Side-chain swaps in a minibinder against cyclic pyranopterin monophosphate synthase

The target was cyclic pyranopterin monophosphate synthase, an enzyme of molybdenum cofactor biosynthesis. The site was a helical face bordered by a loop and a strand.

Target sequence: MSKLTHVNHQGEANMVDVSSKDSTTRSAKAMAKILMKSATLQKIKDNDFKKGDVLSVARIAGIMAAKQTHHLIPMCHSLNLSKVSVDFEFIENGVQITTFAKLNAQTGVEMEALTAASIAALTIYDMCKAVDRFMQITDVQLLEKQGGKSGQWSNDTQHSRQTSKDHD

Starting binder, 82 residues: GFNLSAPVRVKFLRFLAEELQQKRGQLGPDQEGDIKAADAVRQQIRDALASGSRKAQEEAIDAALELLRKIDPELYEQLMAN

Predicted starting complex, target first:
Amino acid sequence: MSKLTHVNHQGEANMVDVSSKDSTTRSAKAMAKILMKSATLQKIKDNDFKKGDVLSVARIAGIMAAKQTHHLIPMCHSLNLSKVSVDFEFIENGVQITTFAKLNAQTGVEMEALTAASIAALTIYDMCKAVDRFMQITDVQLLEKQGGKSGQWSNDTQHSRQTSKDHD
Amino acid sequence: GFNLSAPVRVKFLRFLAEELQQKRGQLGPDQEGDIKAADAVRQQIRDALASGSRKAQEEAIDAALELLRKIDPELYEQLMAN
Repeated sequence: MSKLTHVNHQGEANMVDVSSKDSTTRSAKAMAKILMKSATLQKIKDNDFKKGDVLSVARIAGIMAAKQTHHLIPMCHSLNLSKVSVDFEFIENGVQITTFAKLNAQTGVEMEALTAASIAALTIYDMCKAVDRFMQITDVQLLEKQGGKSGQWSNDTQHSRQTSKDHD
Repeated sequence: GFNLSAPVRVKFLRFLAEELQQKRGQLGPDQEGDIKAADAVRQQIRDALASGSRKAQEEAIDAALELLRKIDPELYEQLMAN
């Protein structure tokens, strides 16, 4: 039986119920940088902060934030992430943070990866601010996003997804 | 072992309690011992938070991590990553 799915008869596809999307493996990788004085960076490397290991606390905070993103970002769904990682790399003038999130779901996990990177950066800021008042968080951005396939959806009811093309 | 300030320690304990509750719900009936352990550690966390005792709170973190090592090893490995 064909069912009328929208009231607009001009052929607009935005009336299709997107709740029928298949649950697929979704993953995302994001980054942030936090820039700081060389002396501050050396103190992080030396684990010379009274509040504890700066990077270990930031990792915990990032993992917690990823799993609580739906409490922070109003348009995000509650997701049971199967994997979250927060990794750090020392760069010349600071710390680069790389986050990864993965689950089987009907929606992507880019916001969870971005939130993890952001909160990890803020946690480094908070722990180090007594010795460095003007650290800068930069380059909060999505690096990769994978999973799902193009579904039929309304342009007004879901996050846009990059469509794959079989040619470039 | 983490060396956490009191505000961080309290938030981490609440996070661990939530994770144990969620994982507990995924355990099967043949894992009754792990279900009981999760309930016991969650109660230990509540008691430690109510007491305000640093020692009790650190002990509750260790107990939660040790149980997660068994019932949610992927989360344990992510929390303990270098």

All structures and outcomes here were computed rather than measured, and real binding may differ.

In the starting model, binder Phe2, in the N-terminal loop, and Phe12, in helix 1, lay against target Ile60. Further along helix 1, Phe15 covered target Met64 and Lys67, and Glu19 formed a salt bridge with that lysine. Near the binder's C-terminus, Gln78 met the target strand, and the Ala81 backbone hydrogen-bonded to target Arg59. Each variant was compared with the template, the best design up to that point. All swaps were in the binder.

Val41→Thr/Ala50→Glu produced essentially unaltered predicted binding. Both positions lay in helix 2 and had no lasting target contact before or after, which probably explains why added polarity was tolerated. Binder Asn3 lost its contact with target Gly52 at no evident cost. The template was kept.

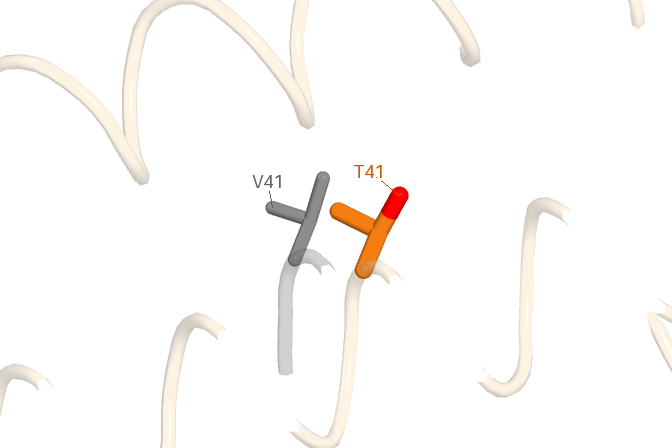
Val41→Thr, with no target residue near enough to draw; close-ups show old side chains in gray, new ones in orange and target residues in blue. The close-ups each come from a single predicted structure, whose polar contacts are dashed; the discussion ignores those that don't recur across predictions.

With Leu79→Met, predicted binding went down. Leu79, in helix 4, had only grazed target Arg59, Ile60 and Ile63, yet the variant could not be placed reliably on the target and was dropped. Methionine is also hydrophobic but is unbranched and more flexible, so leucine's shape may have mattered.

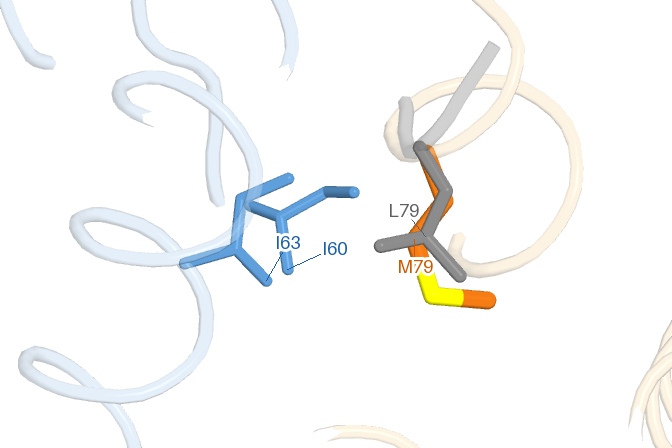
Leu79→Met beside target Ile60 and Ile63.

Following Gln26→Glu/Asn82→Gln, modelled binding was about the same. Position 26, in helix 1, gave up a faint contact with target Asn80, while the longer amide at the C-terminus brushed target Ser56 as well as Arg59. The contact between binder Asn3 and target Gly52 again disappeared. Neither swap was retained.

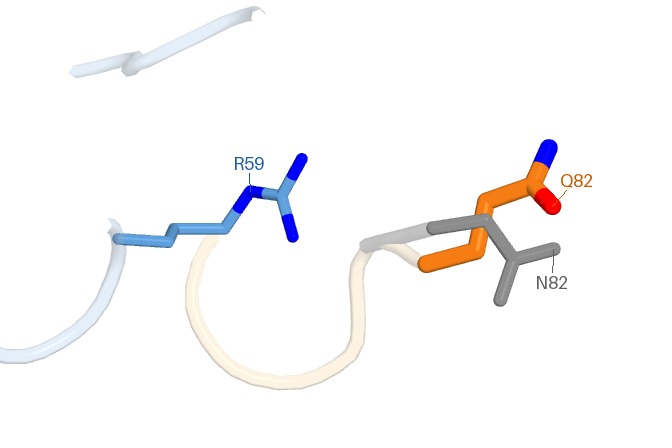
Asn82→Gln beside target Arg59.

Against the template, the Phe12→Tyr/Phe15→Leu variant was predicted to bind more weakly. It had no dependable bound model and was discarded. A hydroxyl next to target Ile60 could be costly to bury, and leucine offers less surface to target Met64 and Lys67 than a ring does. Either swap could have been responsible.

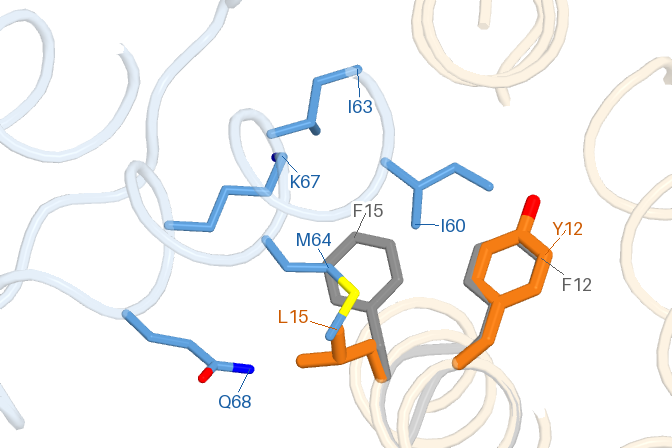
Phe12→Tyr/Phe15→Leu laid onto the template's pose, with target Ile60, Ile63, Met64, Lys67 and Gln68.

Introduced into the template, Leu4→Asp/Leu75→Lys greatly loosened predicted binding, and was rejected. Leu4, in the N-terminal loop, had lightly touched target Val57, and Leu75, in helix 4, had skimmed target Ile63 and Lys67. The variant's placement was uncertain. Both swaps put charge near nonpolar surface, and Lys75 might also have repelled target Lys67.

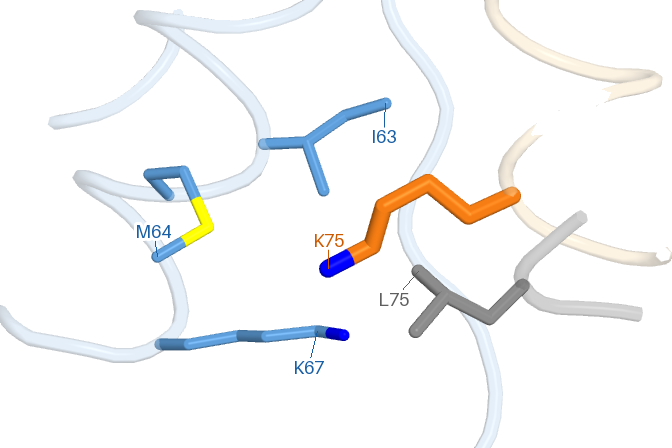
Leu75→Lys beside target Ile63, Met64 and Lys67.

Phe12→Met/Leu75→Lys produced far weaker predicted binding, with no credible complex, and the template stood. A flexible chain replaced the ring that had rested on target Ile60. Two large losses now shared Lys75, casting suspicion on it, although it was never tested alone.

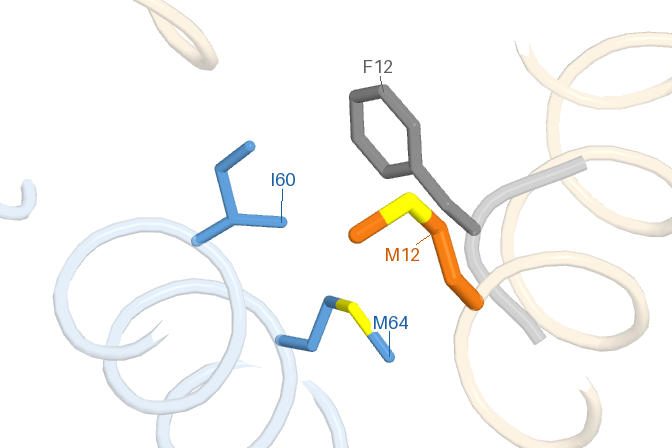
Phe12→Met beside target Ile60 and Met64.

When Glu19→Ile/Gln78→Met was made, expected binding fell. Isoleucine could not preserve the salt bridge to target Lys67, and methionine replaced an amide that had rested on target Val84 and Ser85. The lost charge pair was a plausible cause, but without a reliable bound model the swaps could not be told apart. Both were left behind.

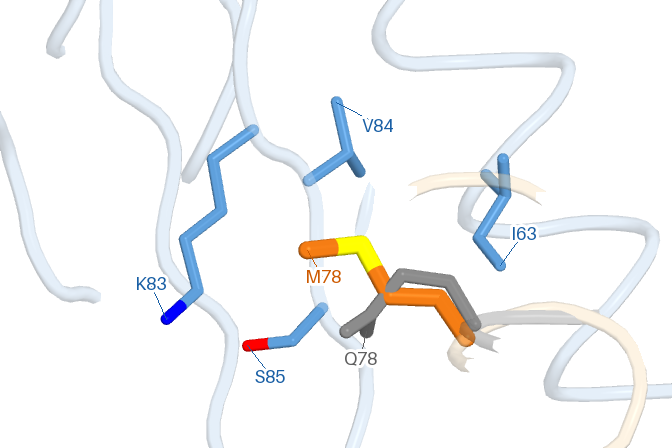
Gln78→Met beside target Ile63, Lys83, Val84 and Ser85.

After Phe2→Val/Phe15→Leu, predicted binding was reduced. Smaller aliphatic groups replaced one ring on target Ile60 and another on target Met64 and Lys67, and the binder's position became uncertain. This second loss involving Leu15 was consistent with a need for a broad side chain there, though Val2 may have contributed. The template was unchanged.

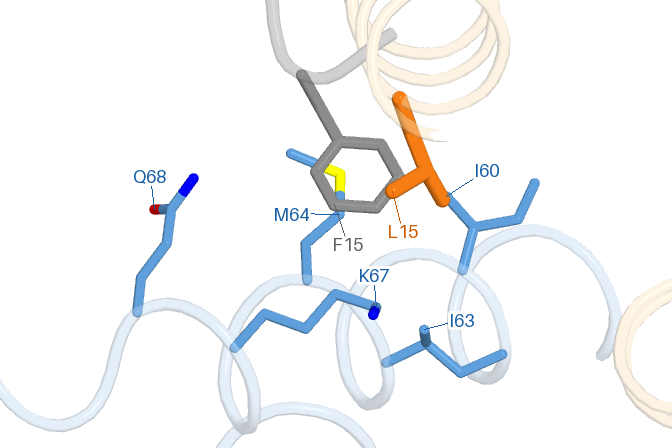
Phe15→Leu beside target Ile60, Ile63, Met64, Lys67 and Gln68.

Compared with the template, the Pro7→Lys/Gln78→Gly variant was predicted to bind more tightly. Position 7, in helix 1, made no persistent target contact as either residue. Gly78 gave up the packing on target Val84 and Ser85 and only grazed Arg59, Ile63 and Val84. Elsewhere, binder Leu4 settled on target Ile60, and binder Asn3 lost its packing on target Gly52. Removing the glutamine side chain may have let the binder reseat, or replacing proline may have altered the start of helix 1; neither swap was isolated. This variant became the template.

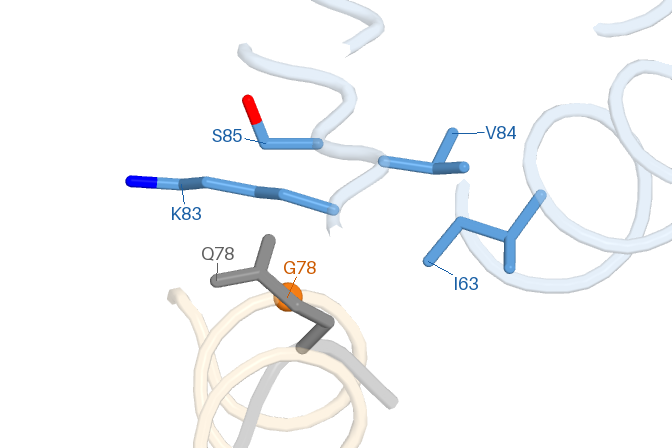
Gln78→Gly beside target Ile63, Lys83, Val84 and Ser85.

Built into the new template, Lys23→Val/Glu74→Asp roughly preserved predicted binding. Position 23, in helix 1, stayed clear of the target. In helix 4, Asp74 lay against target Lys83 as Glu74 had, suggesting that either length of acid sufficed. The swaps were not kept.

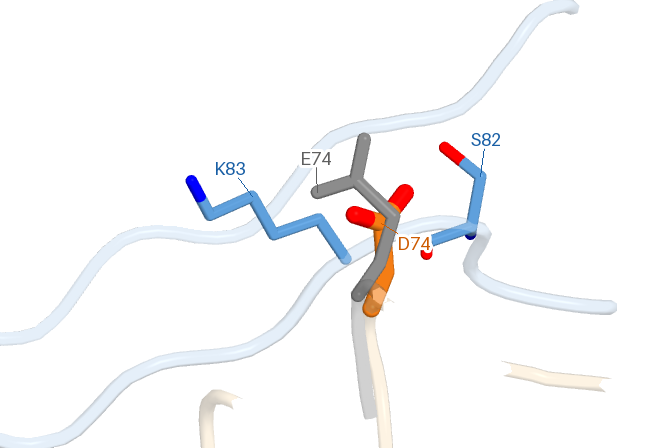
Glu74→Asp beside target Ser82 and Lys83.

Val8→Asp produced little change in computed binding. In helix 1, Val8 had packed against target Val57, which aspartate only brushed, while binder Leu75 gained packing on target Lys67. The valine contact apparently contributed little, or its loss was offset. The template remained.

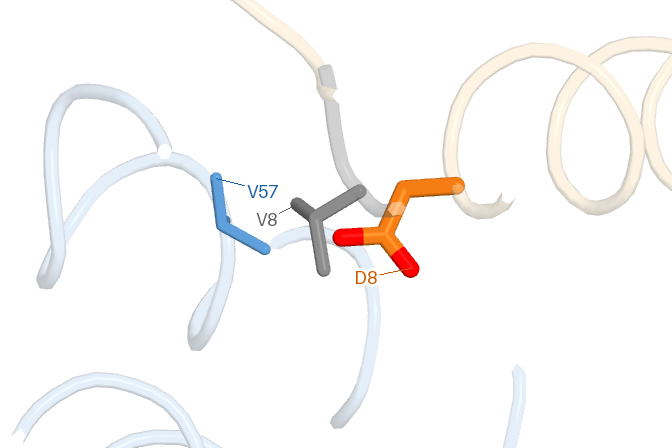
Val8→Asp beside target Val57.

With Phe12→Ile/Phe15→Asp, predicted binding dropped sharply. No trustworthy complex emerged, and the variant was set aside. Both rings that had covered target Ile60, Met64 and Lys67 were gone. Aspartate might in principle pair with that lysine, but it probably could not replace the nonpolar cover over Met64.

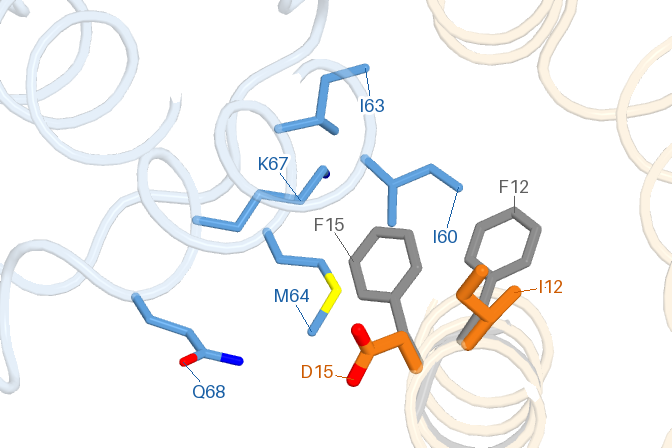
Phe12→Ile/Phe15→Asp laid onto the template's pose, with target Ile60, Ile63, Met64, Lys67 and Gln68.

Following Val8→Phe, predicted binding was enhanced. Where valine had reached only target Val57, the ring also spread over Ile60, Ala61 and Met64. Binder Leu79 gained packing on target Ile60 as binder Leu4 lost it. Together with the neutral aspartate result, this suggested that valine had left a hydrophobic patch largely unused, which a larger side chain could fill. Phe8 was carried forward in the template.

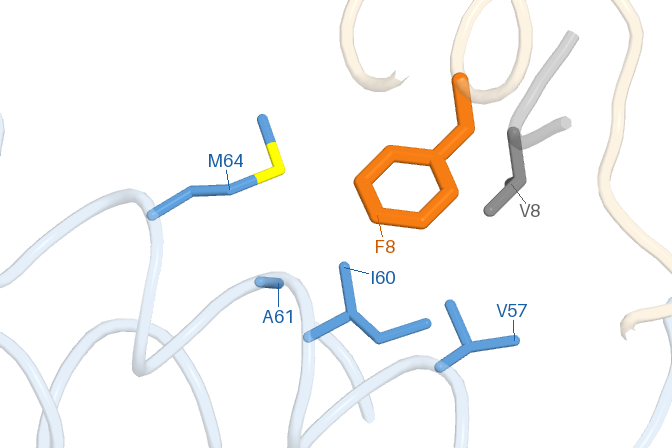
Val8→Phe beside target Val57, Ile60, Ala61 and Met64.

Relative to that template, the Phe2→Gln/Glu19→Asp variant was expected to bind more weakly, and it was not adopted. Phe2 had rested on target Ser56 and Ile60, whereas glutamine held no stable contact. Asp19 kept the salt bridge to target Lys67 but lost the packing that the longer glutamate had supplied. Either loss could have accounted for the decline.

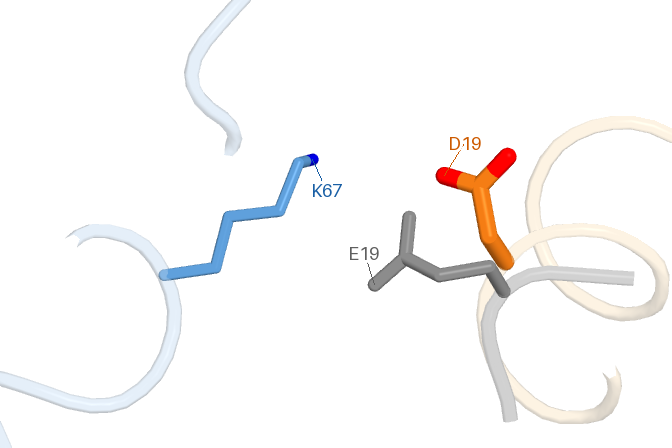
Glu19→Asp beside target Lys67.

Placed in the template, Asn3→Met left predicted binding about where it was. Both side chains only skimmed target Lys50, Lys51 and Gly52, a polar edge that probably offered methionine little to bury against. Asn3 was retained.

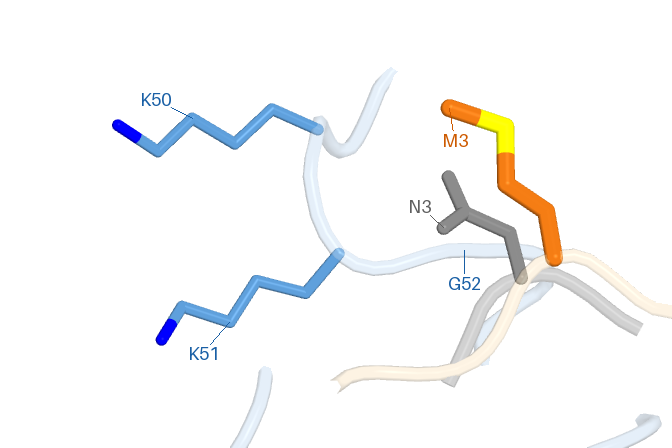
Asn3→Met beside target Lys50, Lys51 and Gly52.

Phe2→Gln/Leu79→Gln produced much weaker predicted binding, with no reliable placement, and was rejected. Polar amides replaced the ring on target Ser56 and Ile60 and the leucine on target Ile60 and Ile63. The loss exceeded that of the earlier Gln2 variant, which, alongside the Leu79→Met result, suggested that Leu79 was important.

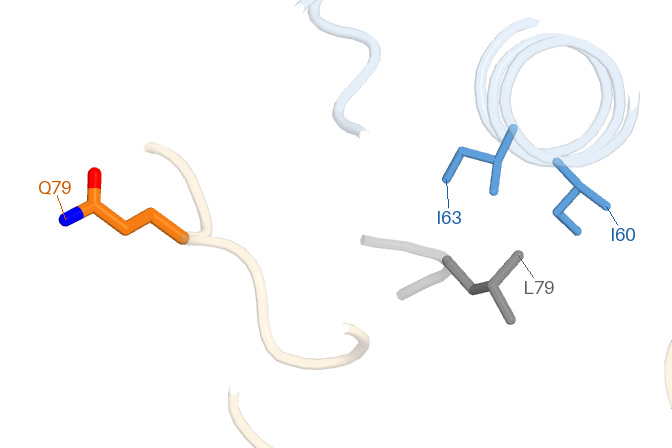
Leu79→Gln laid onto the template's pose, with target Ile60 and Ile63.

When Gln22→Lys/Asn82→Gln was made, predicted binding went up. Position 22, in helix 1, had no sustained target contact either way, and Gln82 brushed target Ser56 in addition to Arg59. The contacts did not explain the gain. Gln82 had also appeared in a neutral variant, but with another partner swap and an earlier template, so neither change could be credited alone. Both were kept.

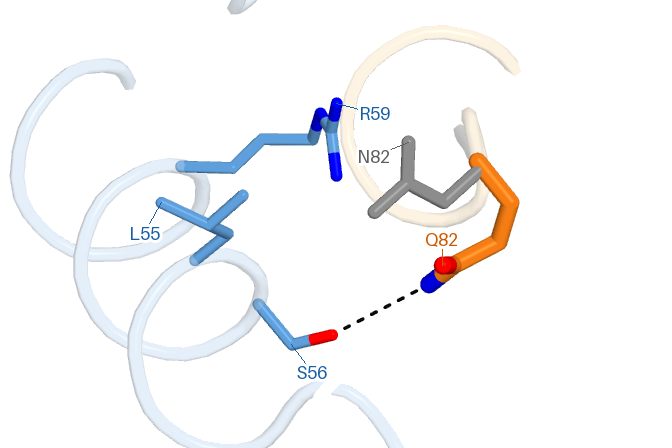
Asn82→Gln beside target Leu55, Ser56 and Arg59.

This variant was the best overall, carrying Pro7→Lys/Val8→Phe/Gln22→Lys/Gln78→Gly/Asn82→Gln. It was predicted to bind far better than the starting design, and its interface was modelled with confidence.

Final binder: GFNLSAKFRVKFLRFLAEELQKKRGQLGPDQEGDIKAADAVRQQIRDALASGSRKAQEEAIDAALELLRKIDPELYEGLMAQ

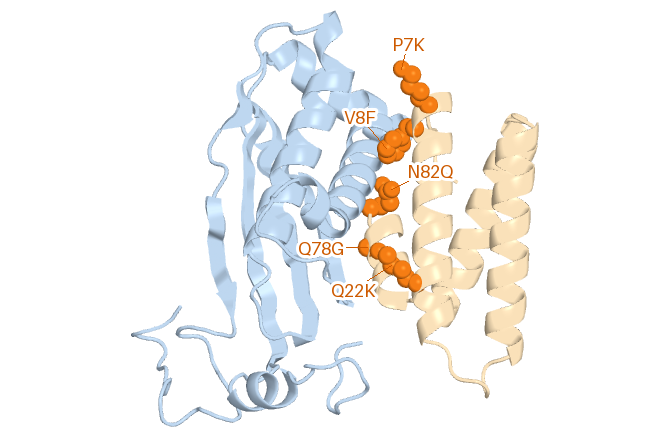
The whole final complex, with the target in pale blue, the binder in pale orange and side chains that differ from the start as orange spheres.

Overall, the predictions favored broad hydrophobic cover of the target helix: binder Phe2 and Phe12 on target Ile60, Phe8 across target Val57, Ile60, Ala61 and Met64, Phe15 on target Met64 and Lys67, and Leu79 on target Ile60 and Ile63. At the margins, they favored keeping binder Glu19 paired with target Lys67 and the Ala81 backbone bonded to target Arg59. Gly78, Lys7, Lys22 and Gln82 belonged to the best binder, but their separate contributions were unresolved. The predictions disfavored methionine at binder position 79 and, on evidence from paired swaps only, smaller or more polar replacements for the phenylalanines at 2, 12 and 15, glutamine at 79, lysine at 75, and shortening or removing the acid at 19.